# Designing a minibinder against a Halolactibacillus flagellar protein

Target, a flagellar protein from Halolactibacillus (possibly one domain of it): MGIDINPLPKQAMLPSTRQIKEPLKPSQTFQSVLQQKKSVLTLTKHAQERMVERNIVLNQEKWQSIATQVEKAKQKGITDSLVLTNEAALVVSAKNQTVITMMDRQEASEKIFTNINGTIIID

Starting binder: QSLAERYAAFRAELRQNMRDDLRHARREMQAALREDPGSTKIIDAYLAEADNLRDIYESWIKLLQ

This is the structural model for those sequences.
């Protein structure tokens, strides 16, 4: 967060900033080609906590797909997106390319998001 | 529970999450300032992050009206 040089998130200090998402890869944070400029998708601290709490696991390929589709939504002027995967629903600011929170599919069905502009489905 | 009630509950949850994230950001700024008191860069970074957090949460909250 808030420190400047920081790229932003304090996560930058942890070497796995943008890679805070999971340890899917050997923490090659600095040299992670997978995340290099492909599509930057950040998680708020709350979203990170919720992912752990709900044991939501998305593989690298799925994270990349989500990031790509969120970027496309942003380019189309969509500000807020709901991303649905088999494992989870992600509440996303497409404008800021940031996952605000996530929930497993059962929780998502209980909250019922209908007709939200910018819904993204990832098989 | 009606859709309106579910949205109201979710809006409240998002507001609480926003407050928690803002509090965390402020605590990180305070810790950084202990190492570099008076740094305007640290303060400016916090203000930018707080604005970003408010923007992303409030945009969703408005969508759920």
């Amino acid at each position: 967060m808030g420190i400047d040089i920081n790229p932003l998130p304090k996560q930058a200090m942890l070497p796995s900033t943008r890679q805070i998402k999971e340890p899917l890869k050997p923490s090659q944070t600095f040299q992670s080609v997978l995340q290099q400029k492909k599509s930057v998708l950040t998680l708020t601290k709350h979203a990170q906590e919720r992912m752990v709490e709900r044991n939501i696991v998305l593989n690298q390929e799925k994270w990349q797909s989500i990031a790509t589709q969120v970027e496309k939504a942003k380019q189309k002027g969509i500000t807020d997106s709901l991303v649905l995967t088999n494992e989870a629903a992600l509440v996303v600011s497409a404008k800021n390319q940031t996952v605000i929170t996530m929930m497993d599919r059962q929780e998502a069905s209980e909250k019922i998001f209908t007709n939200i502009n910018g819904t993204i489905i990832i098989d | 529970q009606s859709l309106a009630e579910r949205y109201a509950a979710f809006r409240a949850e998002l507001r609480q999450n926003m407050r928690d994230d803002l509090r965390h950001a402020r605590r990180e700024m305070q810790a950084a300032l202990r190492e570099d008191p008076g740094s305007t860069k640290i303060i400016d970074a916090y203000l930018a992050e707080a604005d970003n957090l408010r923007d992303i949460y409030e945009s969703w909250i408005k969508l759920l009206q």

All structures and binding effects here were computed rather than measured, and they may be mistaken.

## Candidate 1: E28L

The E28L variant's predicted affinity sank far below that of the starting design. On the binder's first helix, E28 had rested against target K10. With leucine, the binder could not be placed reliably on the target. Losing a negative charge near lysine may have mattered, but one contact hardly explained so large a drop.

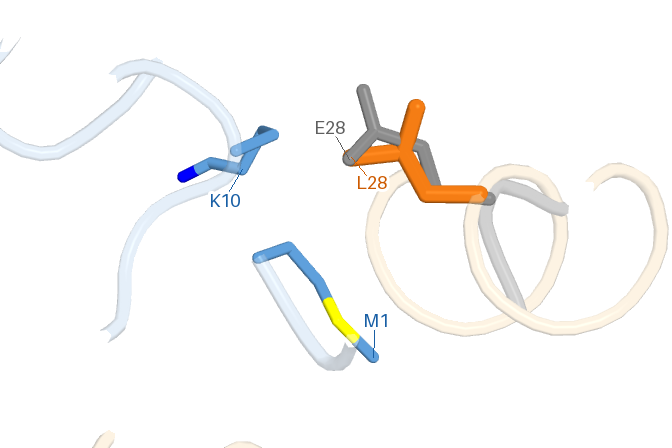
E28L is laid onto the earlier pose near target M1 and K10, with the old side chain gray, the new one orange and target residues blue. In every panel, a dashed line is a polar contact in that particular model; the text counts only contacts that most of the models share.

## Candidate 2: Y7I

For Y7I, the binding prediction was a large improvement over the starting design. Y7, on the first helix, had only grazed target residues K111 to T114, whereas isoleucine settled against I112 and T114. The pose shifted: binder L63 gained backbone hydrogen bonds to target T114 and N115, while binder E28 lost target K10 and binder W60 lost target V92. The compact, branched side chain probably let the helices seat better. This design became the current lead.

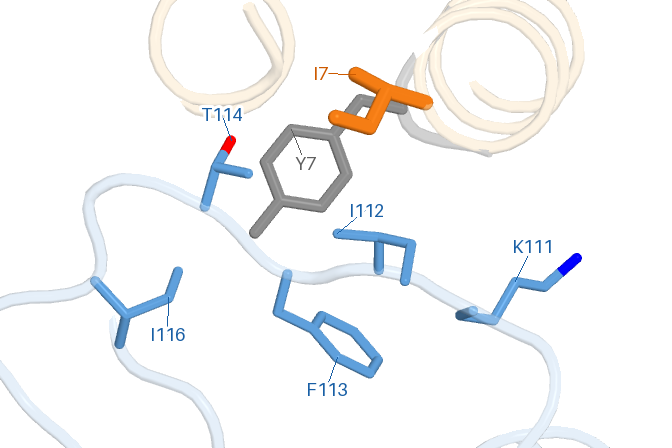
Y7I is shown with target K111, I112, F113, T114 and I116.

## Candidate 3: Q65L

The expected effect of Q65L on affinity was detrimental. Q65, in the binder's terminal loop, had made a backbone hydrogen bond to target T114, but leucine kept no lasting contact. Since leucine offers the same backbone groups, the swap probably acted indirectly, by changing how the tail lay. Q65 stayed.

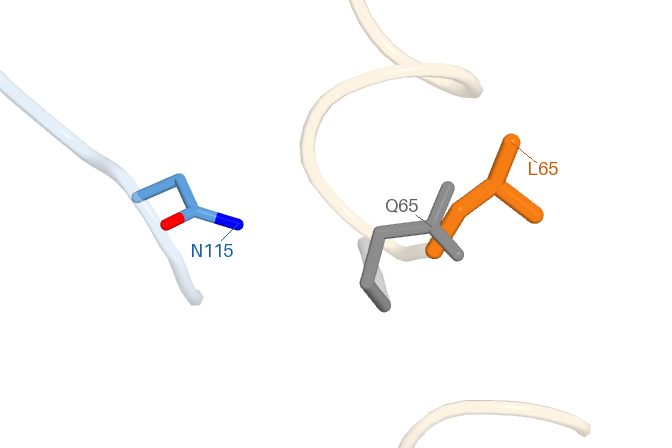
Q65L is shown near target N115.

## Candidate 4: I56S

Following I56S, the binder was predicted to hold the target more tightly than the current lead. I56, on the second helix, had pressed against target S93, N96, T98 and I100. Serine traded that for a hydrogen bond to N96, which also gained binder D55 as a partner and lost N52. Binder L53 reached target T44, and W60 regained target V92. A small polar residue apparently relieved crowding in this largely polar patch. The current lead now carried Y7I and I56S.

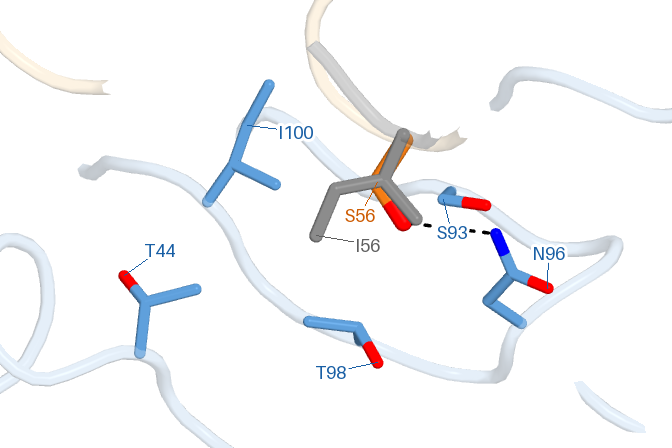
I56S is shown with target T44, S93, N96, T98 and I100.

## Candidate 5: E13W

The E13W variant's computed affinity fell well below the current lead's. E13, on the first helix, had formed salt bridges with target R50 and K111, despite the like charge of nearby E107. Tryptophan lay against R50, T101, M103 and K111 but could not pair with their charges where they had them, and binder W60 lost target V92 and F113. Added surface seemed a poor substitute for salt bridges, and E13 was kept.

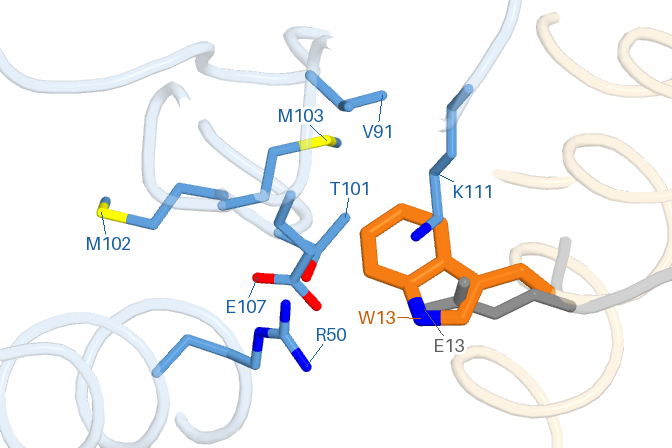
E13W is shown with target R50, V91, T101, M102, M103, E107 and K111.

## Candidate 6: L3Q

For L3Q, predicted binding was essentially unchanged from the current lead. Near the start of the first helix, leucine and glutamine both leaned on target I112, suggesting that this contact did not require a fully nonpolar side chain. The swap was not carried forward.

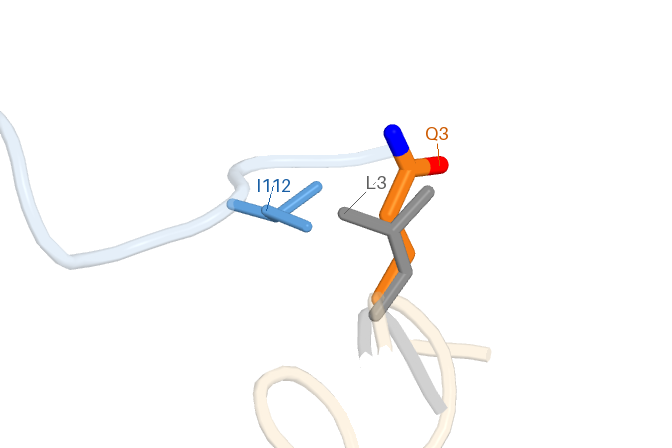
L3Q is shown beside target I112.

## Candidate 7: S56N

The modelled effect of S56N on affinity was strongly detrimental. Asparagine kept serine's hydrogen bond to target N96, added one to S93, and touched T98 and I100, much as isoleucine had. Binder Q65 lost its bond to target T114. The extra contacts probably came at the price of renewed crowding, so S56 remained.

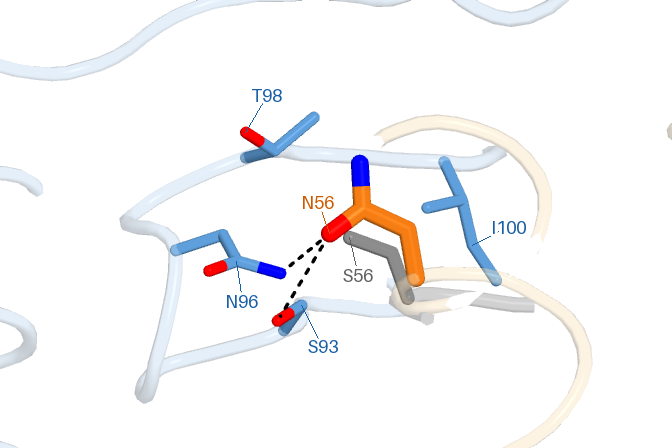
S56N is shown with target S93, N96, T98 and I100.

## Candidate 8: R6L

With R6L, the binder was expected to bind less tightly than the current lead. R6, on the first helix, had both touched target I112 and hydrogen-bonded to the backbone of E110. Leucine preserved only the nonpolar contact, and the bond from binder Q65 to target T114 also disappeared. Arginine was retained, its long reach and polar tip apparently useful.

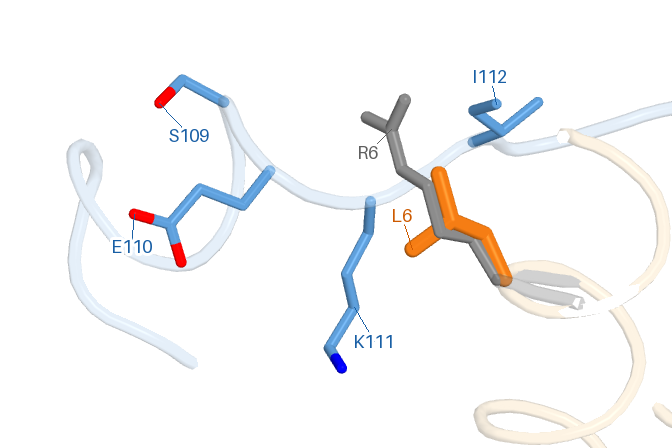
R6L is shown with target S109, E110, K111 and I112.

## Candidate 9: L3S

The L3S variant's predicted affinity stayed about level with the current lead's. Serine scarcely reached target I112, where leucine had made contact. Together with L3Q, this suggested that binder position 3 contributed little. Leucine stayed in place.

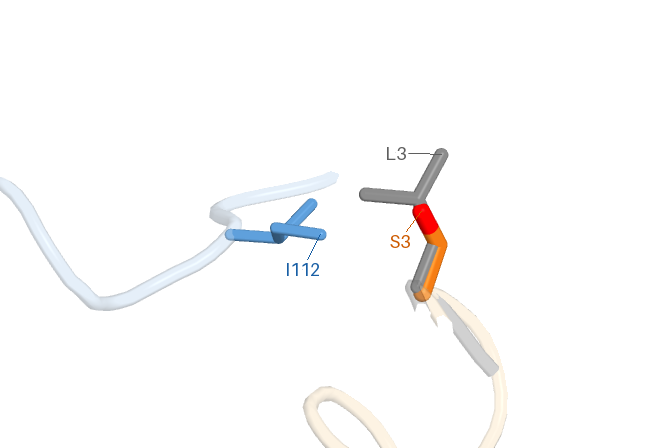
L3S is shown beside target I112.

## Candidate 10: F10Y

For F10Y, the prediction was weaker binding than the current lead. F10, on the first helix, had nestled against target M103, K111 and F113. Tyrosine lost M103, while binder I7 lost target I112 and Q65 lost T114. The added hydroxyl probably fitted poorly in this mostly nonpolar site, and F10 was kept.

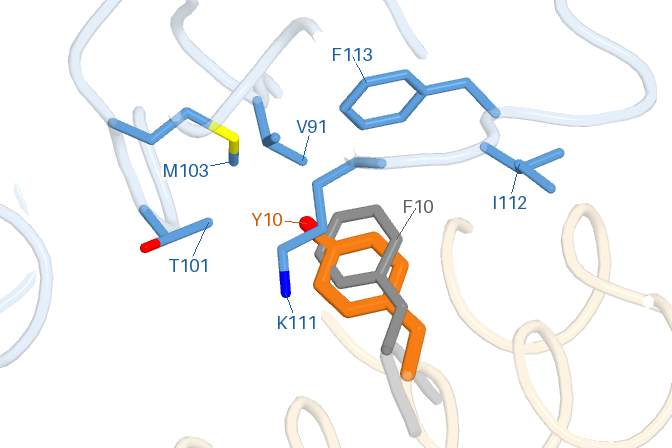
F10Y is shown with target V91, T101, M103, K111, I112 and F113.

## Candidate 11: D21N

The computed effect of D21N on affinity was unfavorable. D21, on the first helix, had hydrogen-bonded to target T44 and the backbone of H46, while also resting against H46. Asparagine bonded to the backbones of K45 and H46 but lost T44. A charged carboxylate probably accepted hydrogen bonds here better than a neutral amide, so aspartate remained.

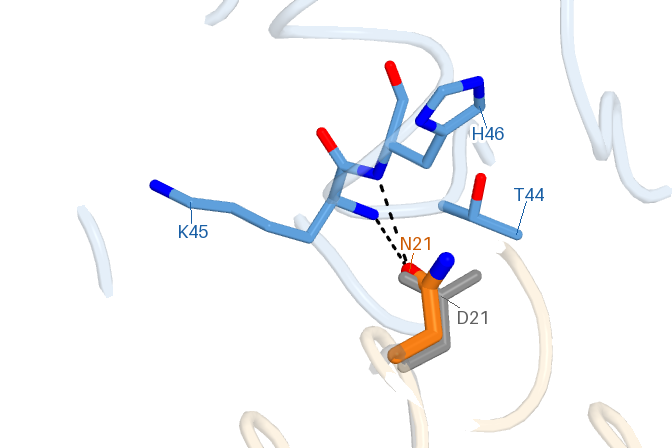
D21N is shown with target T44, K45 and H46.

## Candidate 12: Y57M

After Y57M, the binder was predicted to bind far less tightly than the current lead. Y57, on the second helix, had lain against target I100 and hydrogen-bonded to its backbone. Methionine has neither the ring nor the hydroxyl, and the variant had no dependable placement on the target. Tyrosine, a likely anchor, stayed.

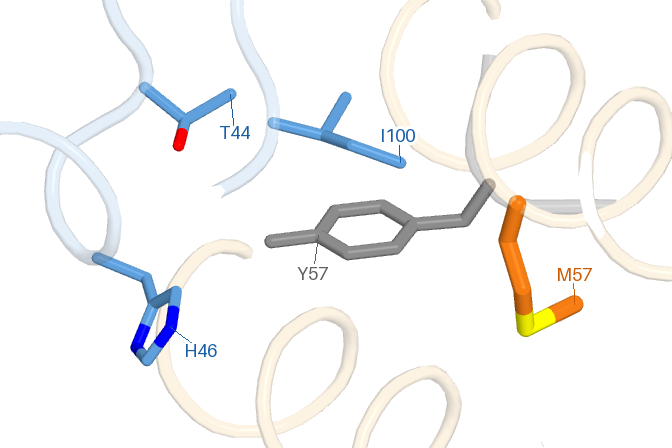
Y57M is laid onto the earlier pose with target T44, H46 and I100.

## Candidate 13: F10T

The F10T variant's expected affinity dropped below the current lead's. Threonine merely brushed target K111 and missed M103 and F113. Binder W60 also lost target F113, and Q65 lost T114. Both replacements for F10 had given up M103, suggesting that a plain phenyl ring filled this site best. The swap was dropped.

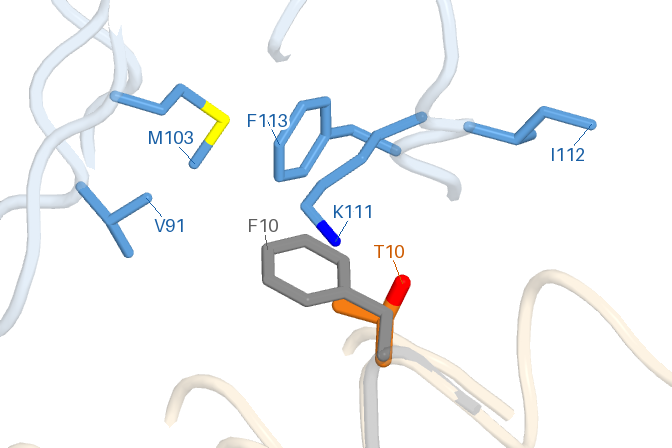
F10T is shown with target V91, M103, K111, I112 and F113.

## Candidate 14: L14Q

For L14Q, predicted binding was greatly weakened relative to the current lead. Both side chains, on the first helix, only skimmed target I100 and T101, so direct contacts did not explain the result. Elsewhere, some contacts formed, including a hydrogen bond from binder W60 to target D80, but binder F10, D21 and Y57 lost interactions with target K111, T44 and I100, respectively. Leucine may have supported the packing of the binder's own helices, and it was retained.

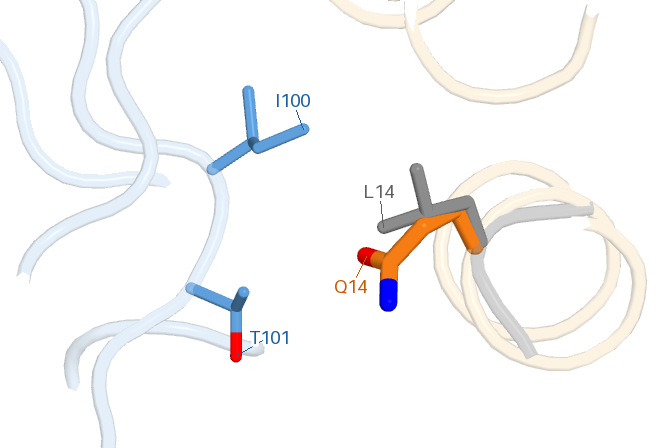
L14Q is shown near target I100 and T101, with the old binder laid onto the new pose.

## Candidate 15: Y57W

The predicted effect of Y57W on affinity was severely detrimental. Tyrosine's contact and backbone hydrogen bond with target I100 gave way to an uncertain binding arrangement, as with methionine. Aromatic character alone appeared insufficient, and the site probably needed tyrosine's shape and hydroxyl. Y57 was kept.

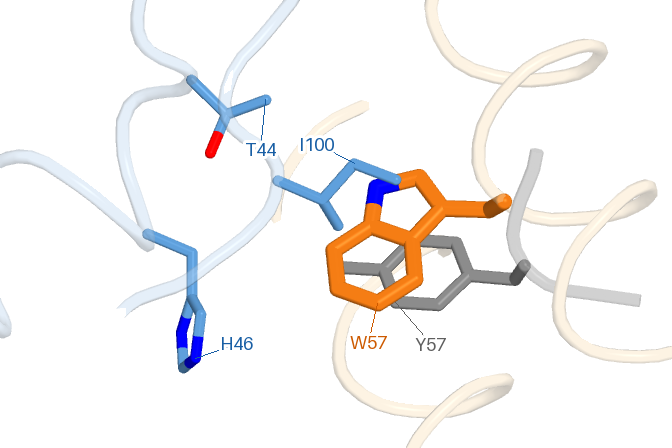
Y57W is shown with target T44, H46 and I100.

## Candidate 16: S56L

Following S56L, the binder was expected to bind more weakly than the current lead. Leucine touched target N96, T98 and I100 but gave up serine's hydrogen bond. Binder L53 lost target T44, Y57 lost its bond to I100, and W60 lost V92. Like isoleucine and asparagine, leucine was probably too large, and serine stayed.

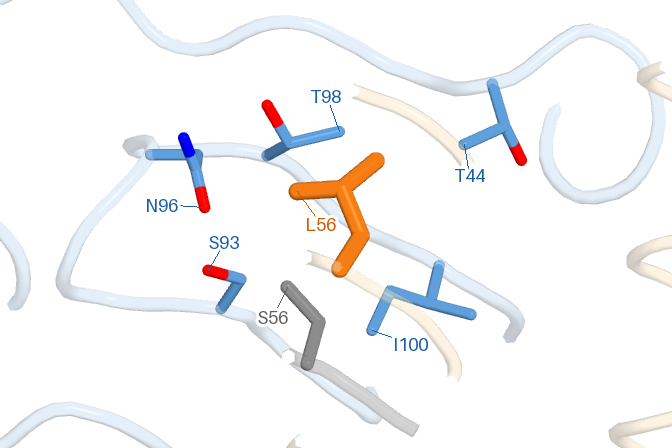
S56L is shown with target T44, S93, N96, T98 and I100.

## The final design

The best design was candidate 4, carrying Y7I and I56S. Its interface was modelled with confidence, and it was predicted to bind far better than the start.

Final sequence: QSLAERIAAFRAELRQNMRDDLRHARREMQAALREDPGSTKIIDAYLAEADNLRDSYESWIKLLQ

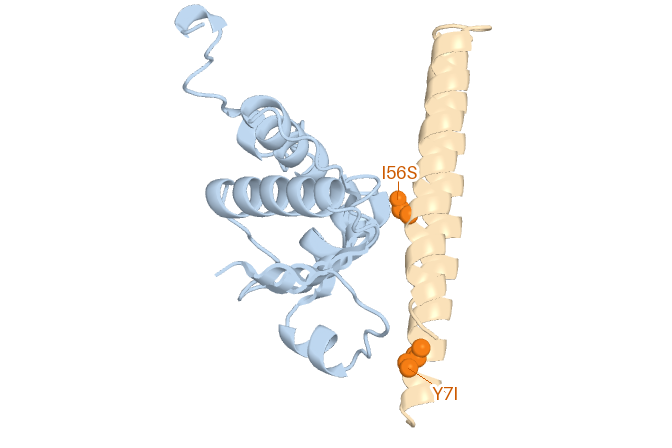
The whole final complex is shown with the target pale blue, the binder pale orange and the side chains that differ from the start as orange spheres.

## What this target wants from a binder

On the binder's first helix, the predictions favored compact, nonpolar I7 against target I112 and T114, and F10 against M103 and F113. They favored charged residues alongside: R6 for the backbone of target E110, E13 for R50 and K111, and D21 for T44 and H46.

On the second helix, they favored small, polar S56 beside target N96 and tyrosine at 57 against I100. Binder W60 made broad contact with target residues including L82, V91 and I116, though it was never swapped.

Binder position 3 tolerated change. The predictions argued against bulk at 56, replacing F10 or Y57, removing the charges at 6, 13, 21 or 28, and disturbing L14 or Q65, even where direct contact looked slight.